# Substitutions in a minibinder against a bacterial Ig-like domain

A tryptophan set in a loop, among several leucines, is the most distinctive residue of this site on a group 2 bacterial Ig-like domain from Bifidobacterium longum. The binder was a helical miniprotein of 88 residues. Nothing was measured at the bench, and all structures and outcomes here came from structure prediction.

Target sequence: MPAFYAGKRVGKPLLNGHTYNALFNGKLVWPLDRDTVVSIEITDDKGKPLPKSLAVSGTLKLGAKATYADGHVGDLLTTKDVTFTSRDTSTATVSGNTLTWRHGGTILVTATVNGFTSAAASIASA

Starting binder: SLASRRRRAIYEAVKSSFWDLIDDFDENLGNLDVKAAIRSFKRMRKILNDALKEKGGVRSVEDKRQLAVLSFNLQVVNAILEFLEALQ

Co-folded model of the target and the binder:
Amino acid sequence: MPAFYAGKRVGKPLLNGHTYNALFNGKLVWPLDRDTVVSIEITDDKGKPLPKSLAVSGTLKLGAKATYADGHVGDLLTTKDVTFTSRDTSTATVSGNTLTWRHGGTILVTATVNGFTSAAASIASA
Amino acid sequence: SLASRRRRAIYEAVKSSFWDLIDDFDENLGNLDVKAAIRSFKRMRKILNDALKEKGGVRSVEDKRQLAVLSFNLQVVNAILEFLEALQ
């Protein structure tokens, strides 16, 4: 039997995932579990920190490491299960996980894993 | 830094106890002691707020990761408390 308090569904046995959604009004990740992504670090494709600058003639292969709600860090993602996005494709593009300049400048890149989008990482041309 | 080390110590202590609290809350939803639940979540909220008020020392990837987890835990605790307070 589902339980209701103040018009919201409460109860573990019958609609437990939906109960958490109703409790959080759909604004928290549903279902609430340890596999919820809470942050993403953007790296190179070897899992090393991004360089602060990249030569205009160079390219950079990107990677991502997700941190989950229980604190564990997932395996490095490069070409699969992650989407990299350039915030300004007129300055630099990302094809798959490869970042390429169109011209010098500064570019912001994000990564998306399981519907969670990272904070932007900044790379300047050199 | 002292702030970073203090936050890390709280993070390690909270890392599993937060989920123990969530599991206990979820298991007892059918027979919820609302006042007891409020006390437990308020204690957790204080611990999380103490860890998060230390804004200095966020330099490494690990520091940022820990803040993200603690911030998420606090969001959940606040949402649960809002629900529980409405039941009284």

At the start, the binder's first helix laid Trp19 and Ile22 against target Leu32, while its Asp23 formed a salt bridge with target Arg34. On the binder's third helix, Phe72 sat among target Leu32, Thr36, Val38 and Ala69, and Phe83 met target Leu23. Each step was made on, and compared with, the best design so far, called the parent.

## Step 1: Val69Thr

Val69Thr was predicted to bind far worse, and the complex could not be modelled reliably. Val69, on the binder's third helix, had only grazed target Val38, Thr67, Tyr68, Ala69 and Gly71. Threonine has nearly the same shape but replaces a methyl with a hydroxyl, which may have been costly to shield from water. Such light contacts hardly explained so large a loss.

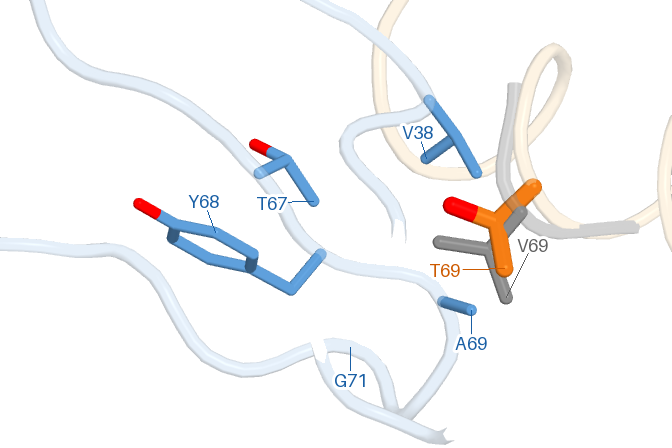
Val69Thr laid onto the parent's pose near target Val38, Thr67 and Ala69, with the old side chain gray, the new one orange and target residues blue. The close-ups each come from a single predicted structure, whose polar contacts are dashed; the discussion ignores those that don't recur across predictions.

## Step 2: Asp26Gly + Phe72Met

This pair scored far below the parent, with no dependable placement on the target. Binder Asp26, on the first helix, had rested against target Tyr20, and binder Phe72 against the largely nonpolar patch around target Val38. Glycine removes a side chain and tends to weaken helices, while methionine trades a rigid ring for a flexible chain. Either could have been responsible.

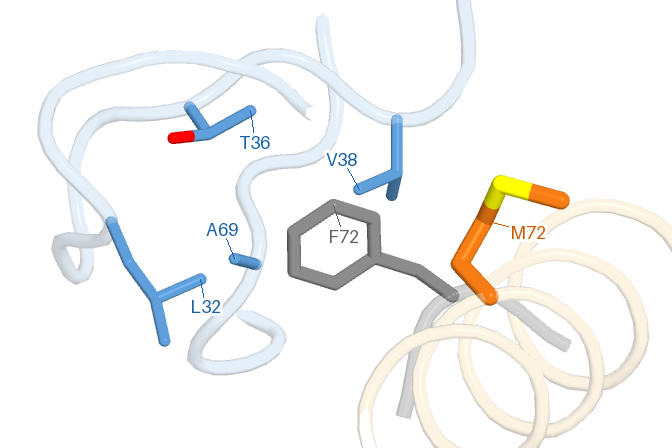
Phe72Met laid onto the parent's pose, with target Leu32, Thr36, Val38 and Ala69.

## Step 3: Asp23Asn + Phe72Met

The calculation strongly disfavored Asp23Asn + Phe72Met and again found no reliable complex. Asparagine at binder position 23 lacks the charge needed for the salt bridge to target Arg34. Phe72Met had now appeared in both losing pairs, making it a suspect, though neither isolated it.

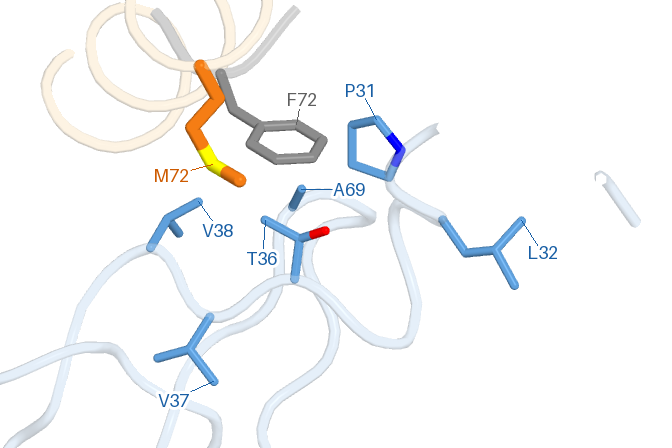
Phe72Met with target Pro31, Leu32, Thr36, Val38 and Ala69.

## Step 4: Leu32Ile + Arg65Gly

Leu32Ile + Arg65Gly was predicted to bind better and became the parent. Binder position 32, in a loop, made no consistent contact before or after. Binder Arg65, on the third helix, had hydrogen bonded to target Thr67 and leaned on target Val73, whereas glycine only skimmed target Ser39 and Thr67.

The binder settled differently: its Lys64 gained a salt bridge to target Glu41, its Val61 met target Lys65, and its Trp19 left target Arg34 and Ala69 for Pro31. Removing the long arginine may have allowed this, but the loop substitution could also have contributed.

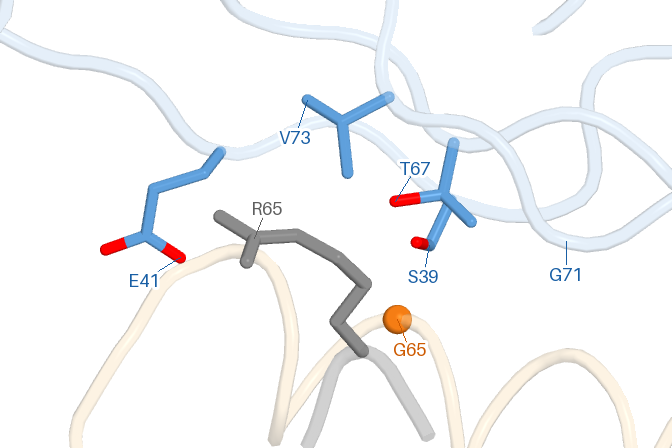
Arg65Gly with target Ser39, Glu41, Thr67 and Val73.

## Step 5: Ala68Val + Phe72Ile

These substitutions fell far below the new parent and left the binding mode uncertain. Binder Ala68 and Phe72 had both rested on target Val38. Valine and isoleucine branch close to the backbone, which suits a helix less well and may have spoiled the fit around that strand residue.

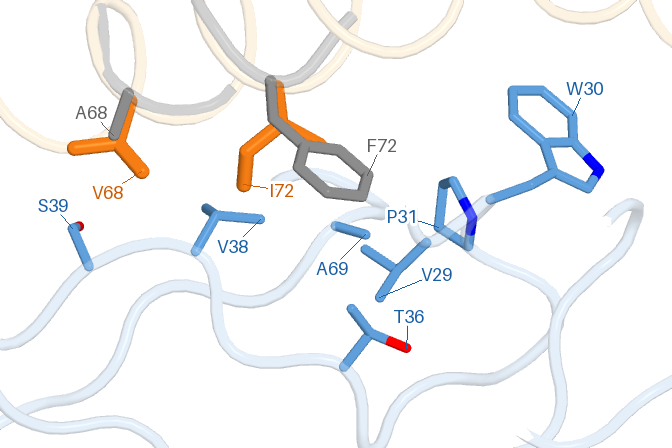
Ala68Val and Phe72Ile laid onto the parent's pose, with target Trp30, Thr36, Val38 and Ala69.

## Step 6: Phe18Asn + Glu62Gln

Much worse binding was predicted for Phe18Asn + Glu62Gln, without a trustworthy complex. Binder Phe18 had just brushed target Trp30, and binder Glu62 had been equally marginal at target Val73. These contacts did not explain the result, although losing a large hydrophobic side chain might have disturbed the binder's own fold.

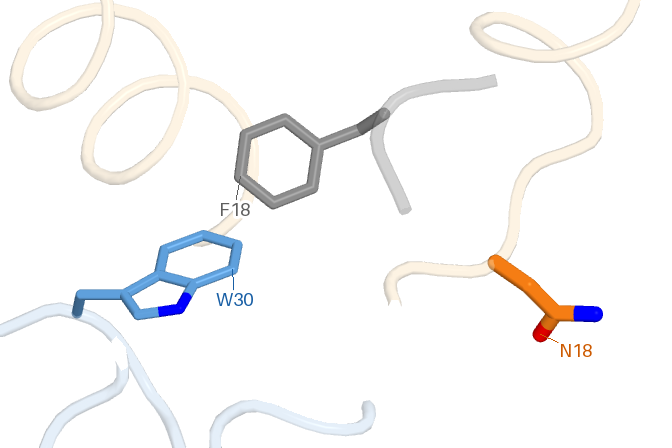
Phe18Asn laid onto the parent's pose beside target Trp30.

## Step 7: Leu29Ile + Phe72Tyr

This variant scored about level with the parent and was not kept. The binder moved, and its loop residue 29 went from grazing target Pro2 and Ala3 to lying against target Trp30. Binder Tyr72 kept the contact with target Val38 and added Ala69, while binder Glu82 gained a salt bridge to target Lys27. Keeping an aromatic ring at 72 seemed tolerable, though the substitutions might have offset each other.

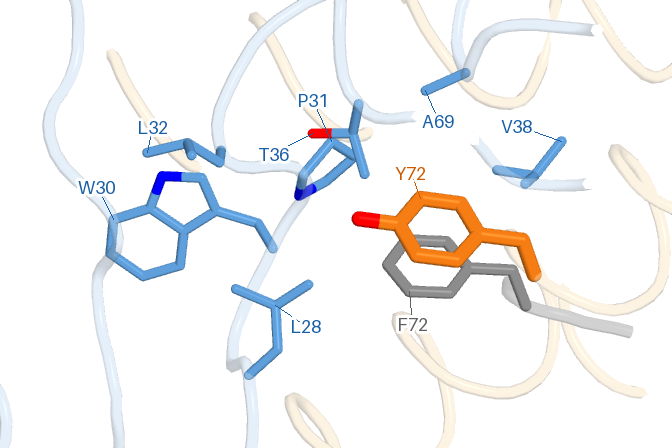
Phe72Tyr with target Trp30, Leu32, Thr36, Val38 and Ala69.

## Step 8: Val69Ala + Ile80Met

Val69Ala + Ile80Met was heavily disfavored by the calculation. Alanine at binder position 69 kept only faint contact with target Val38 and Gly71. Further along the helix, Met80 reached target Leu23 and Trp30, where isoleucine had made no lasting contact, but the binder shifted and its Ala68 lost target Val38. Together with step 1, this hinted that valine's nonpolar bulk mattered at 69.

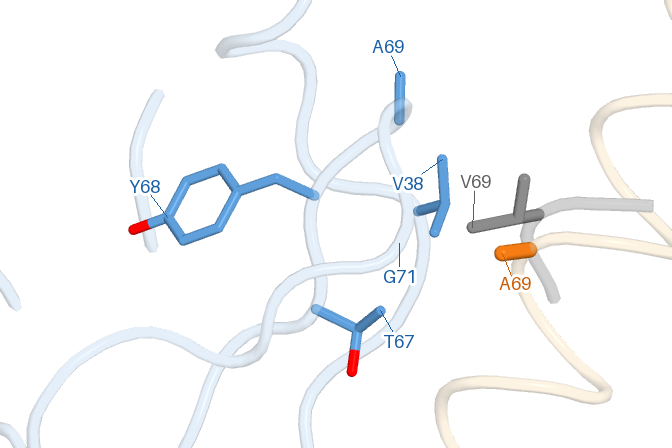
Val69Ala with target Val38, Thr67, Ala69 and Gly71.

## Step 9: Gly30Val + Ala68Gln

The pair was predicted to bind much worse, and no convincing complex emerged. Binder Gly30 had made no regular target contact, but valine could have restricted the shape of its loop. Binder Ala68 had fitted against target Val38, where glutamine may have been too large, as valine may have been in step 5. Neither enlargement was tested alone.

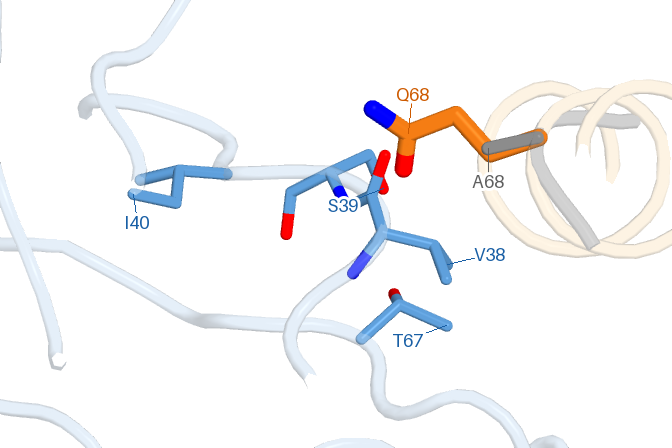
Ala68Gln laid onto the parent's pose, with target Val38, Ser39, Ile40 and Thr67.

## Step 10: Leu29Ile + Ala79Leu

The calculation favored Leu29Ile + Ala79Leu, and both were carried forward. Binder Ala79, on the third helix, had scarcely reached target Phe24, while the longer leucine made firm contact with target Leu23. Binder Ile29 now lay lightly against target Tyr20 instead of Pro2 and Ala3.

As the binder repositioned, its Phe18 and Ile22 gained target Leu32 and its Trp19 returned to target Arg34, although its Val76 lost target Trp30. Better hydrophobic coverage was a plausible cause, but neither substitution could be credited alone.

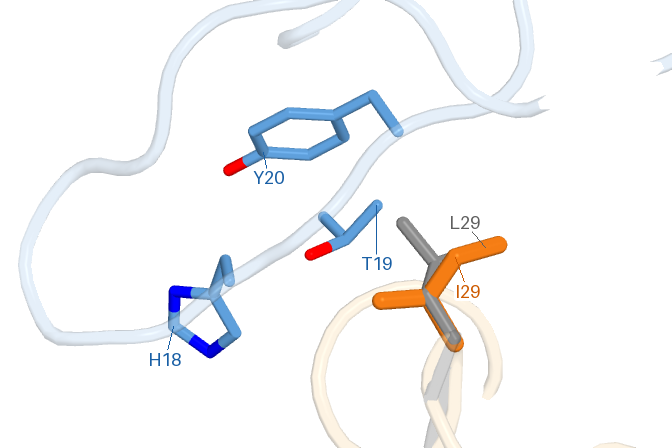
Leu29Ile, with the old binder laid onto the new pose, near target His18, Thr19 and Tyr20.

## Step 11: Ile29Thr + Lys64Asn

Ile29Thr + Lys64Asn scored far below the updated parent and gave no credible binding mode. Threonine made binder position 29 more polar beside the ring of target Tyr20. Asparagine at binder position 64, short and neutral, could not reproduce lysine's salt bridge to target Glu41. Either loss might have mattered.

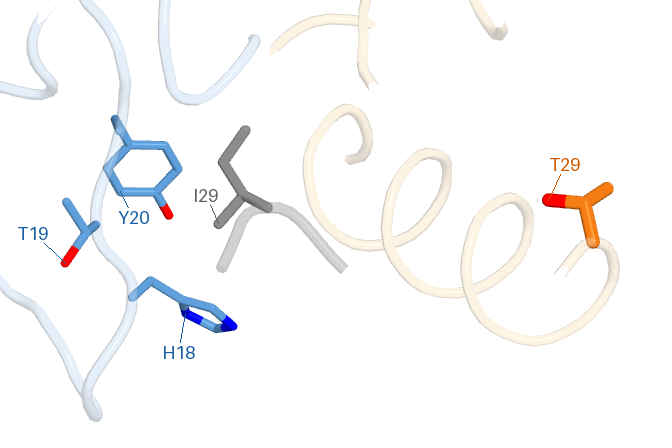
Ile29Thr laid onto the parent's pose, with target His18, Thr19 and Tyr20.

## Step 12: Ile29Asp + Val69Pro

Predicted binding dropped sharply with Ile29Asp + Val69Pro, and the binder could not be placed with confidence. Aspartate put a charge where binder Ile29 had skimmed target Tyr20. Proline at binder position 69, near target Val38 and Thr67, lacks the backbone NH that a helix needs and could have been damaging enough by itself.

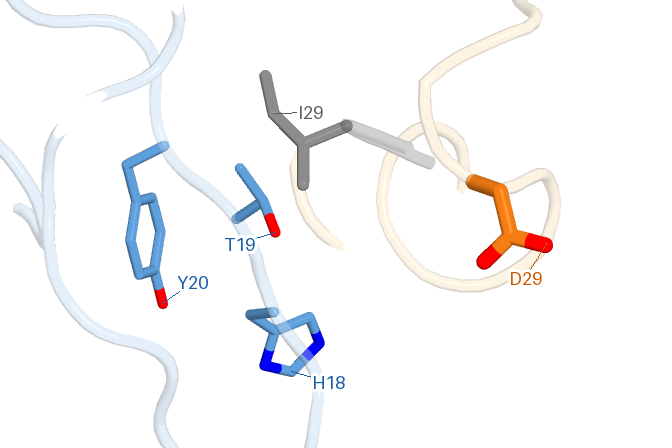
Ile29Asp laid onto the parent's pose, with target His18, Thr19 and Tyr20.

## Step 13: Phe25Tyr + Glu62Lys

This combination was strongly disfavored, and its modelled complex was unreliable. Binder Phe25, on the first helix, had lain against target Trp30, where an added hydroxyl may have fitted poorly. Glu62Lys reversed a binder charge that had only brushed target Val73. Both variants that removed this glutamate had lost, but each carried another substitution.

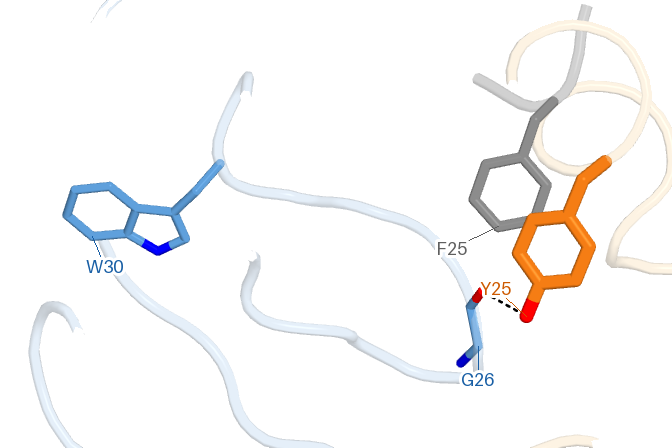
Phe25Tyr with target Gly26 and Trp30.

## Step 14: Asn73Tyr

Asn73Tyr scored above the parent and replaced it. Asparagine, on the binder's third helix, had made no persistent target contact, whereas tyrosine hydrogen bonded to the backbone of target Ala69. Its greater reach probably made the difference.

Binder Lys15 also gained a hydrogen bond to the backbone of target Asp70, binder Gly30 formed a backbone-to-backbone bond with target Leu14, and binder Phe72 picked up target Thr36. With only one substitution, the predicted gain belonged to Asn73Tyr.

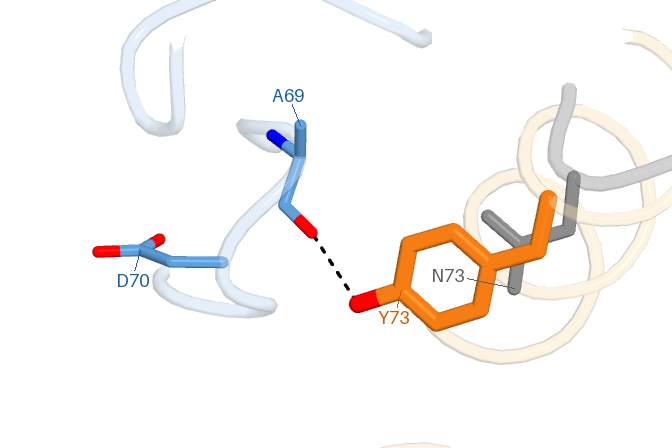
Asn73Tyr with target Ala69 and Asp70.

## Step 15: Gly65Leu + Leu79Phe

Gly65Leu + Leu79Phe was predicted to bind far worse. Binder Leu65 pressed against target Ser39, Glu41, Lys65, Thr67 and Val73, a mostly polar surface that glycine had hardly met. Binder residue 79 moved from target Lys27 to Leu28, and binder Gly30 lost its bond to target Leu14. More contact was no guarantee of a better design. Bulk at 65 may have been unwelcome, consistent with step 4, though Phe79 could have shared the blame.

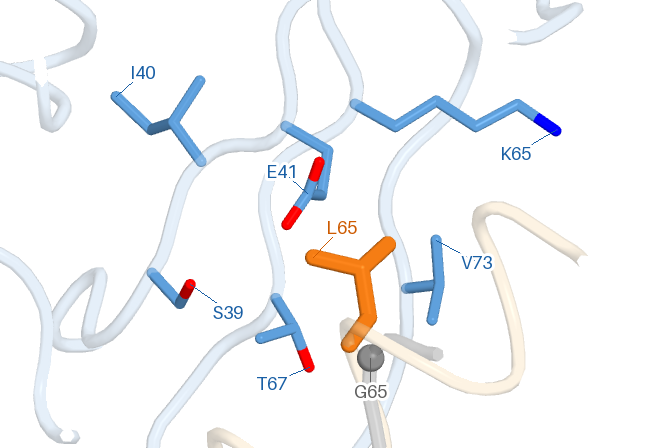
Gly65Leu with target Ser39, Glu41, Lys65, Thr67 and Val73.

## Step 16: Phe72Leu + Phe83Leu

The calculation placed Phe72Leu + Phe83Leu far below the parent. Binder residue 72 kept target Val38 and Ala69 but exchanged Leu32 and Thr36 for Phe24. Binder residue 83 left target Leu15, Leu23 and Phe24 for Tyr20. Despite some new contacts elsewhere, binder Ile22 lost target Trp30, and binder Asp26 lost its hydrogen bonds to target Tyr20 and Trp30. The smaller side chains apparently seated the binder less well.

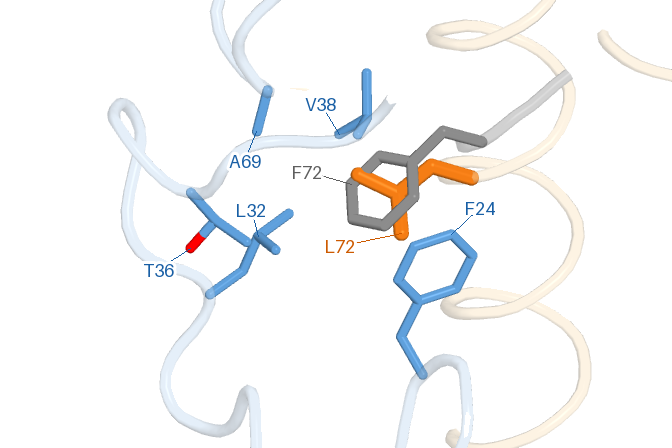
Phe72Leu with target Phe24, Leu32, Thr36, Val38 and Ala69.

## Step 17: Phe72Leu

Phe72Leu alone was also predicted to bind far worse. Leucine retained target Leu32 and Val38 but lost Thr36 and Ala69. The binder shifted, and its Asp26 again lost the hydrogen bonds to target Tyr20 and Trp30. This substitution was therefore sufficient for a large loss, suggesting that a broad ring at 72 helped hold even the first helix in position.

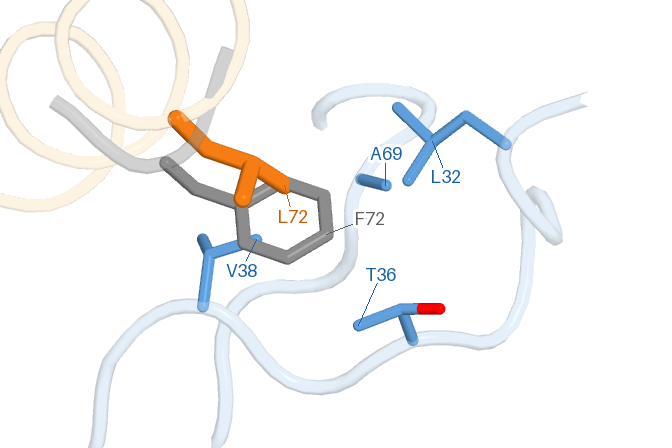
Phe72Leu with target Leu32, Thr36, Val38 and Ala69.

## The resulting design

The best design came from step 14 and carried Leu29Ile + Leu32Ile + Arg65Gly + Asn73Tyr + Ala79Leu. It was predicted to bind far better than the starting binder, with a confidently modelled interface.

Final binder: SLASRRRRAIYEAVKSSFWDLIDDFDENIGNIDVKAAIRSFKRMRKILNDALKEKGGVRSVEDKGQLAVLSFYLQVVNLILEFLEALQ

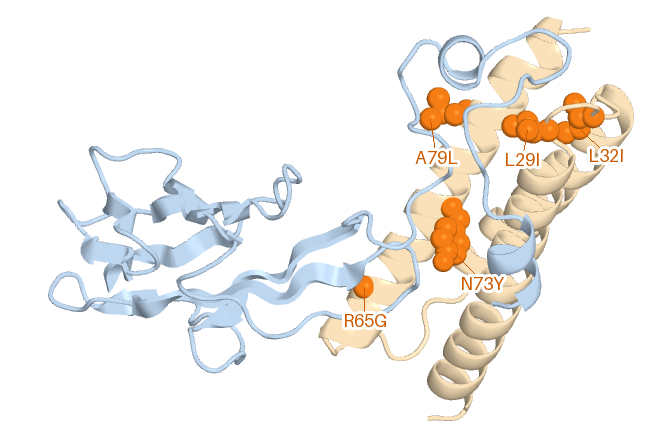
The whole final complex, with the target pale blue, the binder pale orange and side chains that differ from the start as orange spheres.

## What this target wants

The predictions favored an aromatic ring at binder position 72, covering target Leu32, Thr36, Val38 and Ala69, and a tyrosine at 73 that reached the backbone of target Ala69. These had direct support from single substitutions, as did valine over threonine at binder position 69.

The rest was inferred from paired substitutions and modelled contacts. The favored binder covered target Leu32 with Phe18, Trp19 and Val76, and target Trp30 with Ile22, Phe25 and Ile80. Its hydrophobic Ile29, Ile32 and Phe83 gathered around target Leu15, and its Leu79 lay against target Lys27. Among its polar residues, Asp23 paired with target Arg34, Lys64 with target Glu41, and Asp26 with target Tyr20 and Trp30.

The calculation disfavored variants with nonaromatic residues at binder position 72, any tested replacement of Val69, polar residues at 29, or neutralized salt bridges. It leaned toward keeping binder positions 65 and 68 small, where the third helix passed close to the target's strands.